Mutating a nanobody against a Thermofilum cyclophilin-like protein

Exposed protein backbone needs hydrogen-bond partners, nonpolar side chains favor cover, and charged groups resist burial without compensation. The site on the cyclophilin TM1367-like domain-containing protein from Thermofilum sp. posed these demands together, with methionines, prolines and phenylalanines lying among lysines and glutamates beside an accessible strand.

Target sequence: MVSDFSMMKKFSATSNYRLKIKTPLGSLTVVLKGSWAPRNVRLILEKTPFTARGFKSTPDIYQMIVGFDLPRETIYRNAKQGDFLALPTLKAYGIVLNDVHLRYPAVLMGRIESPIQEVKRIIAHGAKVMFEVEPNA

Starting nanobody sequence: QVQLVESGGGLVQAGGSLRLSCAASGSISSFKIVGWYRQAPGKQRELVATIERNGDTMYADSVKGRFTISRDNAKNTVYLQMNSLKPEDTAVYYCRHRNTRRLILSDYWGQGTQVTVSS

Modelled complex:
């Protein structure tokens, strides 16, 4: 017998979804934009839930390393604070903390919904984080 | 399609231990993440522990070092070993099994088992 919270739902890679990223210190929300990055949004919908390791290797992008390949699609380089990126070269997702011009190809997948100061407060170098897409757009 | 039944809850004194079980009616080897959540009266449901198919675990800071999640795929069962229990661990504990395949989300929750820790 399943509870009232149990569900089955079909996702669409071209729709928008809220992605929750849970850290040891809190959680943040990203709005994924399927029309911006249908290949990468499809992959994240298929893989979620999963864990990643977050790193503050640069001051501009919090990089969350995964164990699977990310597809390349429309290239994006002029990253703006609050952008959520796929970083195929690094096998990572990224949250852009400061505006930066990237020397490597990235894919713009969406934007943070959480305030940037809250995001900065709850991310940590070396932290294990969990990605989970909310079932409703 | 998949039914989840929690067991092992009850009343225990502070400092004691309980072992929760979550038996699934079907194979759990296909689920990417399984886990335990809890909800105390008047509070939102919160993550306690998760275990991935590959065995990687994640714990809430409030339970780290005291709780251990494990899975037995042959028995289609997920366990939560709870040691050094505190009154603040009092809650209804829910097991959760989640997977997405071919863009179909399957997200199953049990009905819950009460854990009460007396001081």
């Amino acid at each position: 017998m399943v509870s009232d919270f149990s569900m089955m739902k079909k996702f669409s890679a071209t729709s928008n979804y809220r992605l929750k990223i849970k850290t040891p210190l809190g959680s943040l929300t990203v709005v994924l934009k399927g029309s911006w990055a249908p290949r990468n949004v499809r992959l994240i919908l298929e893989k979620t839930p999963f864990t990643a390791r977050g790193f503050k290797s640069t001051p501009d992008i919090y990089q969350m390393i995964v164990g699977f390949d990310l597809p390349r699609e429309t290239i994006y380089r002029n990253a703006k604070q609050g952008d959520f990126l796929a970083l195929p070269t690094l096998k990572a997702y990224g949250i852009v903390l400061n505006d930066v011009h990237l020397r490597y190809p990235a894919v713009l997948m969406g934007r943070i919904e959480s305030p940037i100061q809250e995001v900065k407060r709850i991310i940590a170098h070396g932290a294990k984080v969990m990605f989970e897409v909310e079932p409703n757009a | 399609q998949v039914q989840l039944v929690e067991s092992g809850g009850g009343l225990v004194q502070a400092g004691g231990s309980l072992r929760l079980s979550c038996a699934a009616s079907g194979s759990i080897s296909s689920f990417k993440i399984v886990g335990w959540y809890r909800q105390a009266p008047g509070k939102q449901r919160e993550l306690v522990a998760t275990i991935e198919r590959n065995g990687d675990t994640m714990y809430a800071d409030s339970v780290k070092g005291r709780f251990t999640i494990s899975r037995d795929n042959a028995k289609n069962t997920v366990y939560l070993q709870m040691n050094s229990l505190k009154p603040e661990d009092t809650a209804v504990y829910y097991c959760r099994h989640r997977n997405t395949r071919r863009l179909i989300l399957s997200d199953y929750w049990g009905q819950g088992t009460q854990v009460t820790v007396s001081s």

All structures and binding effects here were computed, and none was measured. Residues were numbered sequentially along each chain, without an antibody numbering scheme. Each mutant was compared with the best design up to that point, called the parent sequence.

In the starting model, the binder's CDR3 loop ran along a target strand, with L103, L105 and D107 pairing backbone to backbone with target F11, K9 and M7. Binder R96 and R98 formed salt bridges with target E132, and I33 in CDR1 rested on target P49, F50 and M130.

With the starting sequence as the baseline, L103I sharply lowered predicted affinity. The leucine had nestled against target F11, R42, L45 and E46, whereas the mutant could not be placed reliably. Isoleucine is similarly nonpolar but branches nearer the backbone, which may have spoiled the fit. The parent sequence was retained.

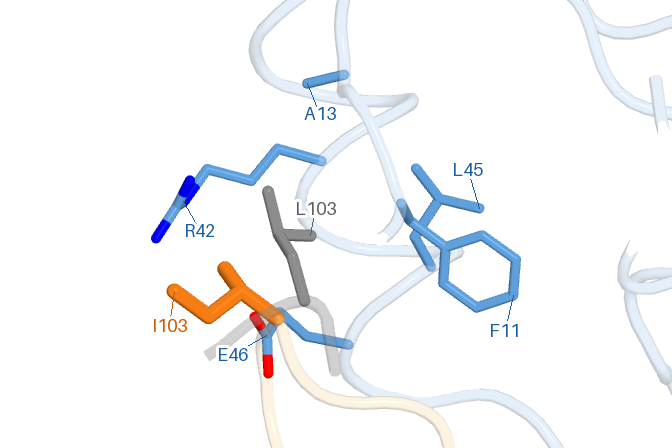
L103I overlaid on the parent pose, with the old side chain gray, the new one orange, and target F11, R42, L45 and E46 blue. The close-ups each come from a single predicted structure, whose polar contacts are dashed; the text goes by what most predictions agree on, which may be fewer bonds.

The R102H+I104T+S106R mutant was predicted to bind more strongly. Within CDR3, H102 kept the backbone hydrogen bond to target E46, while T104 and R106 settled against target M8, which their predecessors had only grazed. In CDR2, E52 and D56 gained salt bridges to target K128. Better coverage of M8 may have helped, but no single mutation could be credited. All three were carried forward.

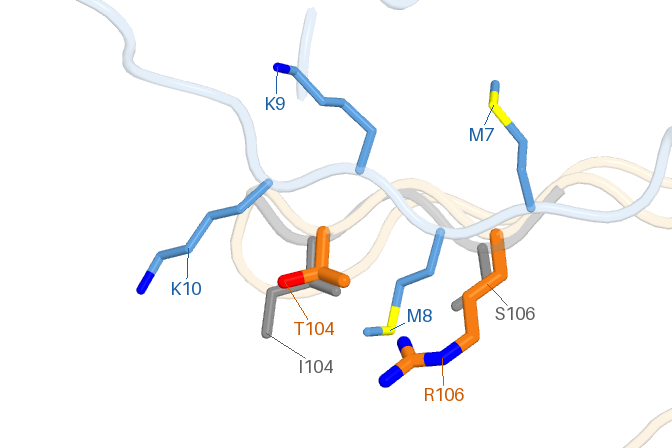
I104T and S106R beside target M7, M8, K9 and K10.

Upon D107V, the complex was predicted to form far less readily. Binder D107 had paired with the backbone of target M7 and leaned on that residue, and the mutant had no dependable pose. Valine can make the same backbone bond, so losing the negative charge may have been the difficulty in this sequence. The mutation was dropped.

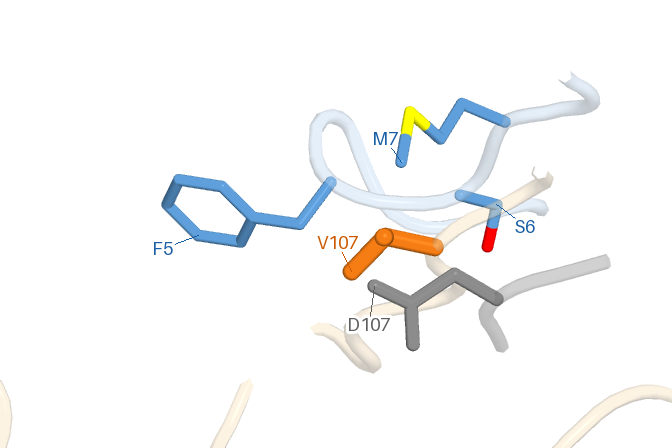
D107V overlaid on the parent pose near target F5, S6 and M7.

Following D56P+D107E, the modelled complex showed severely impaired binding. Binder D56 had bridged to target K128 and D107 had lain against target M7, but no convincing arrangement remained. Proline removes a charge and constrains the backbone, while glutamate holds its charge farther out. Either could have been responsible, and neither was kept.

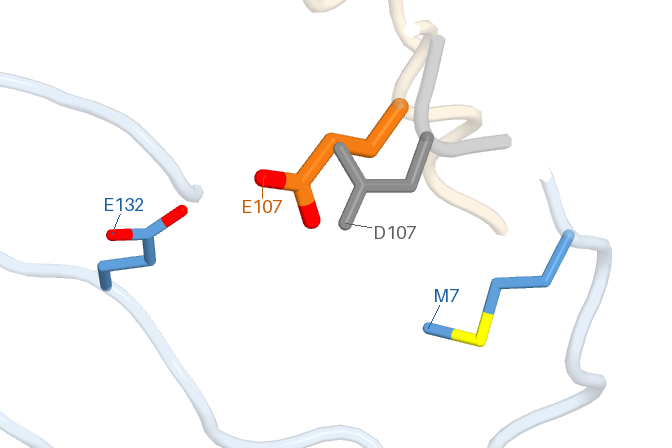
D107E overlaid on the parent pose near target M7 and E132.

For R98Q, the computed consequence was improved binding. This CDR3 residue traded its salt bridge with target E132 for a hydrogen bond and stayed against target P49. Binder K32 gained contact with that proline, although the salt bridges to target K128 disappeared. With binder R96 already pairing with E132, a smaller, neutral neighbor may have fitted better than another arginine. R98Q entered the parent sequence.

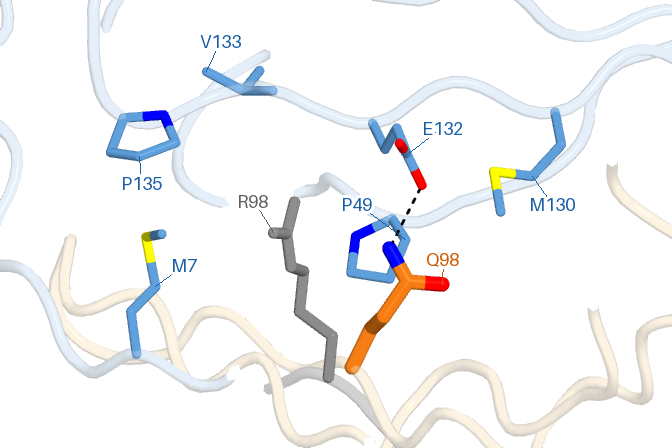
R98Q among target P49, M130, E132 and V133.

Relative to this parent, R96F+L103Y greatly lowered predicted affinity. The mutant lacked a reliable pose. Phenylalanine could not reproduce the salt bridge from binder R96 to target E132, and tyrosine may have been too bulky for the leucine's place by target F11 and L45. The effects were inseparable, and both mutations were discarded.

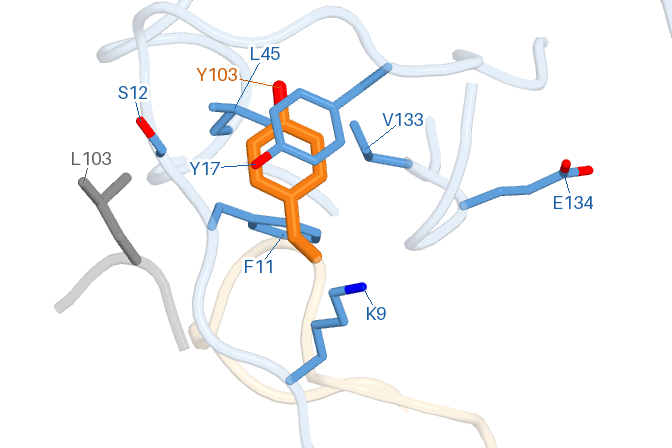
L103Y overlaid on the parent pose near target K9, F11, Y17, L45 and V133.

The I33T+E52T mutant was expected to bind far less strongly. Binder I33 had covered target P49, F50 and M130, and E52 had hydrogen-bonded to target T51. With the threonines, the nanobody's placement became uncertain, plausibly through reduced nonpolar cover, shorter polar reach or both. The parent sequence stood.

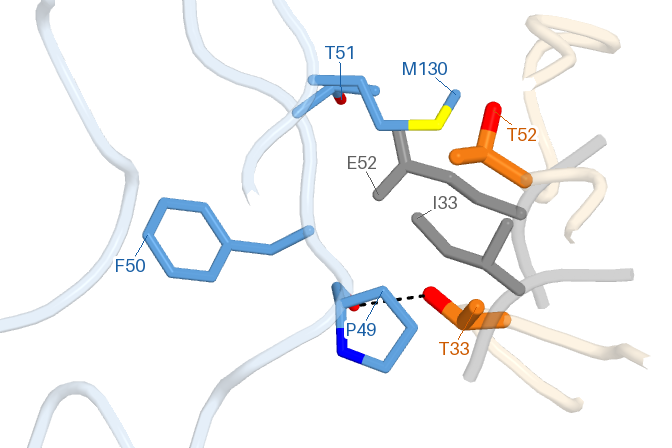
I33T and E52T with target P49, F50, T51 and M130.

Upon D107V, now in the parent containing Q98, the complex was predicted to form more readily. Valine preserved the backbone pairing with target M7 and added contact with target P135. Binder E52 regained its salt bridge to target K128, while binder K32 lost hydrogen bonds to the target backbone. Only R98Q distinguished this mutant from the earlier D107V mutant. Perhaps the aspartate had balanced the charge of R98, and became replaceable once that arginine was gone. V107 was carried forward.

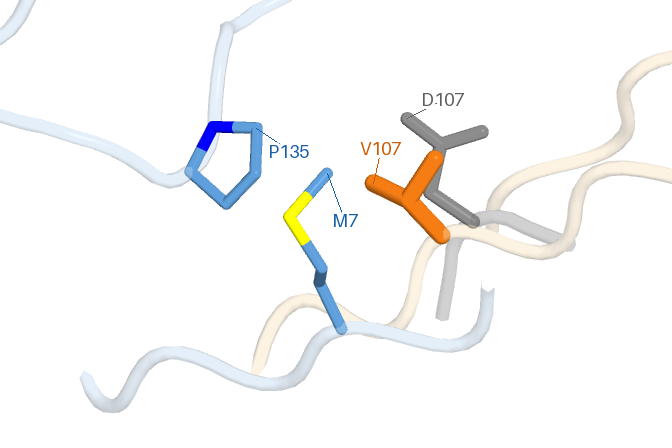
D107V with target M7 and P135.

Following Y108F, predicted binding was essentially unchanged. Either ring at this CDR3 position lay against target S6, suggesting that the hydroxyl contributed little. Added contacts from binder L103 to target R42 and L45 brought no clear benefit, and Y108 stayed.

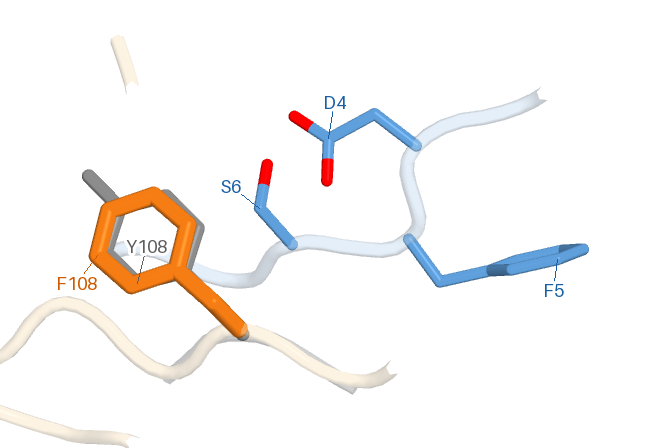
Y108F beside target D4, F5 and S6.

For T50L+L105I, the prediction was better binding. L50 in CDR2 maintained contact with target M130, offering the methionine a larger nonpolar partner. I105 in CDR3 kept its backbone bond to target K9 and its contact with V133, but no longer rested on F11 or P135. Binder R96 and Q98 gained hydrogen bonds to the target's V133 backbone and T48, respectively. Leucine's hydrophobicity or isoleucine's preference for strands could have helped, and the pair joined the parent sequence together.

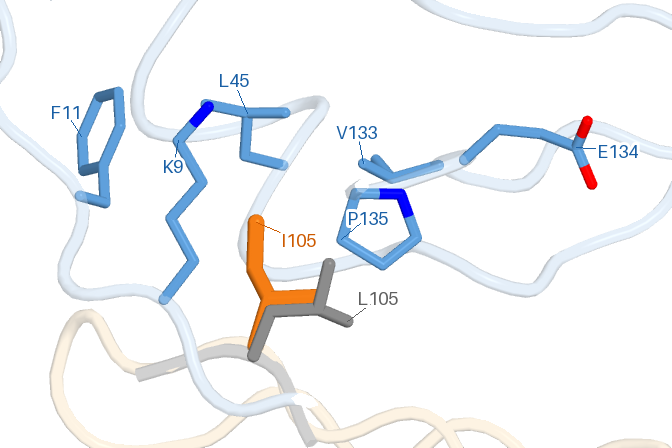
L105I among target K9, F11, V133 and P135.

Against the updated parent, I33Q lowered computed affinity steeply. The glutamine still touched target P49 and M130 but lost F50, and binder E52 lost its salt bridge to target K128. A polar amide was probably a poor cover for this nonpolar patch, consistent with the earlier mutant containing T33. Isoleucine was retained.

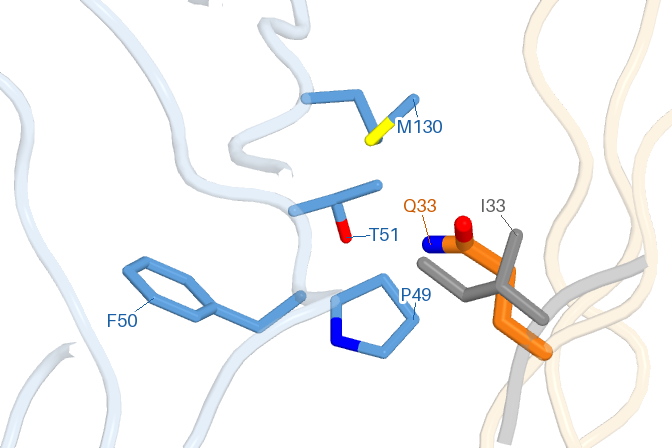
I33Q against target P49, F50, T51 and M130.

The E52G+Y108A mutant was predicted to bind much more weakly. Glycine gave up the hydrogen bond to target T51 and the salt bridge to K128, leaving no persistent contact. Binder position 108 only skimmed the target before and after. The contacts therefore pointed toward E52G, although the tyrosine might have supported the binder's own loop. Neither mutation was kept.

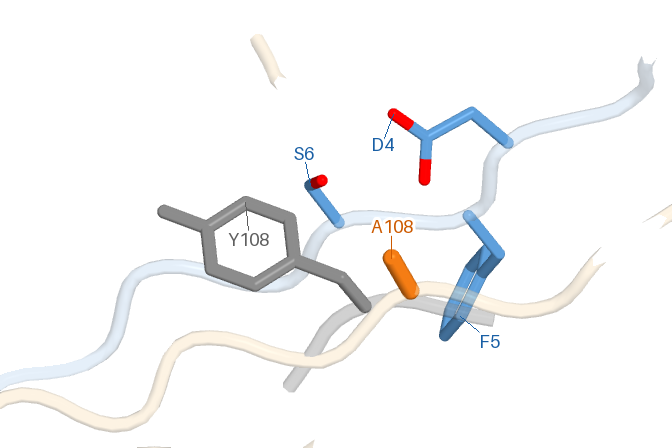
Y108A beside target D4, F5 and S6.

Upon M58Y+T104R, the complex was expected to form much less readily. M58 in CDR2 had fitted among target T23, P24, K128 and V129, and binder T104 had touched target M8. No trustworthy pose emerged for the mutant. A rigid ring may not have fitted where methionine could bend, or another arginine near binder R106 may have crowded the strand. The parent sequence was unchanged.

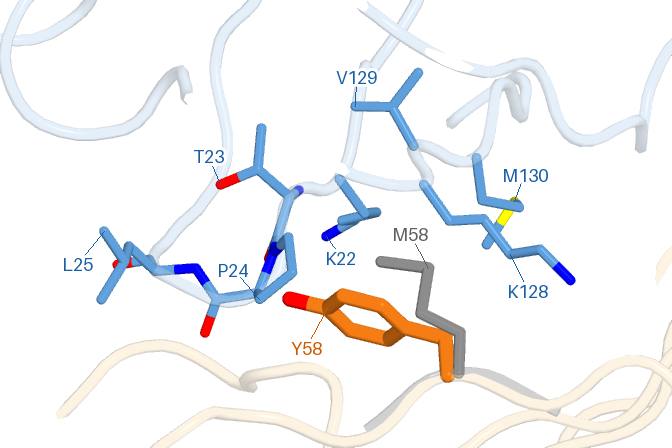
M58Y overlaid on the parent pose near target T23, P24, K128 and V129.

Following Y59R, modelled binding remained about the same. Both side chains at this CDR2 position merely brushed target P24, which probably explained why such different chemistry was tolerated. Y59 was kept.

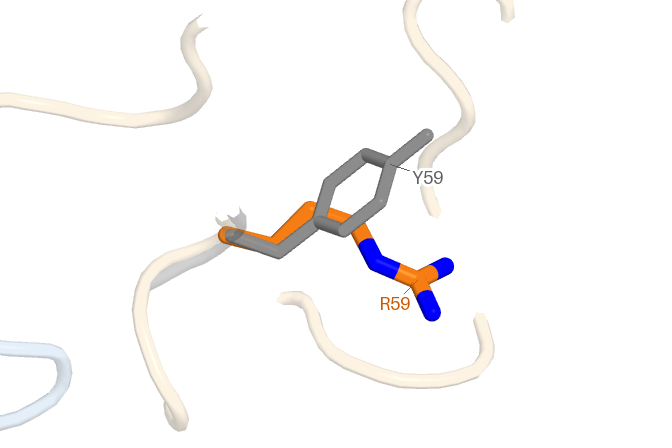
Y59R, with no target residue close enough to be drawn.

For K32Q+E52P, the computed result was far worse binding. K32 in CDR1 had hydrogen-bonded to the backbone of target K47 and rested on P49, while binder E52 had engaged target T51 and K128. The mutant had no well-defined placement. Losing the glutamate was again a plausible cause, though proline's rigidity or the missing lysine could also have mattered. Both mutations were dropped.

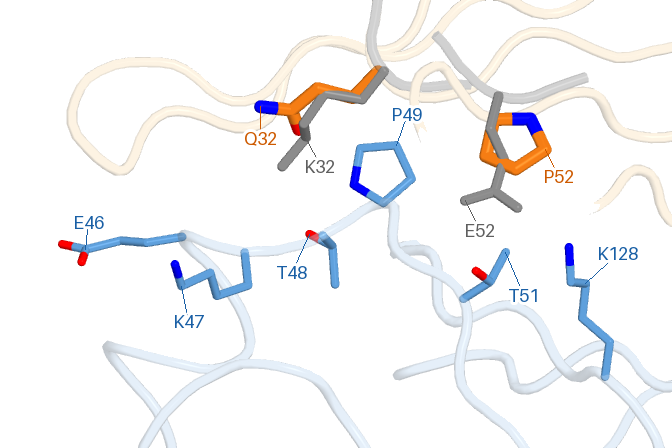
K32Q and E52P overlaid on the parent pose near target K47, P49, T51 and K128.

The best design overall carried T50L+R98Q+R102H+I104T+L105I+S106R+D107V. It had a confidently modelled interface and was predicted to bind far better than the starting nanobody.

Final sequence: QVQLVESGGGLVQAGGSLRLSCAASGSISSFKIVGWYRQAPGKQRELVALIERNGDTMYADSVKGRFTISRDNAKNTVYLQMNSLKPEDTAVYYCRHQNTRHLTIRVYWGQGTQVTVSS

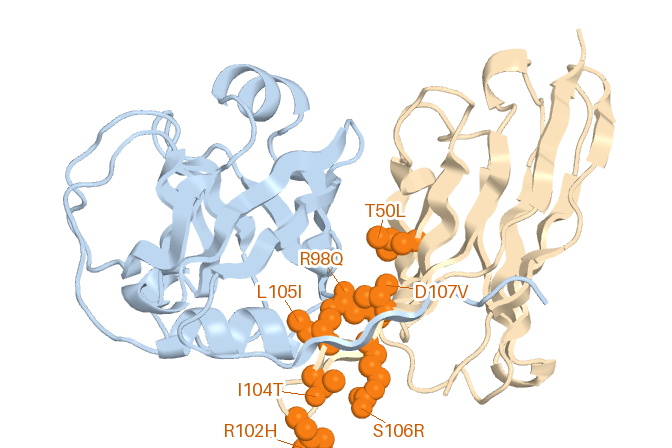
The final complex, with the target pale blue, the binder pale orange and side chains that differ from the start as orange spheres.

The predictions favored a binder that paired its backbone at 103, 105, 107 and 109 with target F11, K9, M7 and F5. Leucine, isoleucine, valine and tryptophan supplied the nonpolar side chains along that stretch, with T104 and R106 against target M8. Valine at 107 was favored only once position 98 held glutamine. Elsewhere, the preferred binder covered target P49, F50 and M130 with aliphatic I33, added L50 against M130, and placed flexible M58 by target P24. Its polar anchors were R96 against target E132, neutral Q98 near target T48, and E52 reaching target T51 and K128.

The predictions argued most directly against isoleucine at binder position 103, polar glutamine at 33, and V107 alongside R98. Replacing E52, or putting aromatic rings at 58, 96 or 103, also looked unfavorable, though only in combined mutants. Peripheral positions 59 and 108 tolerated arginine and phenylalanine, respectively, without predicted gain.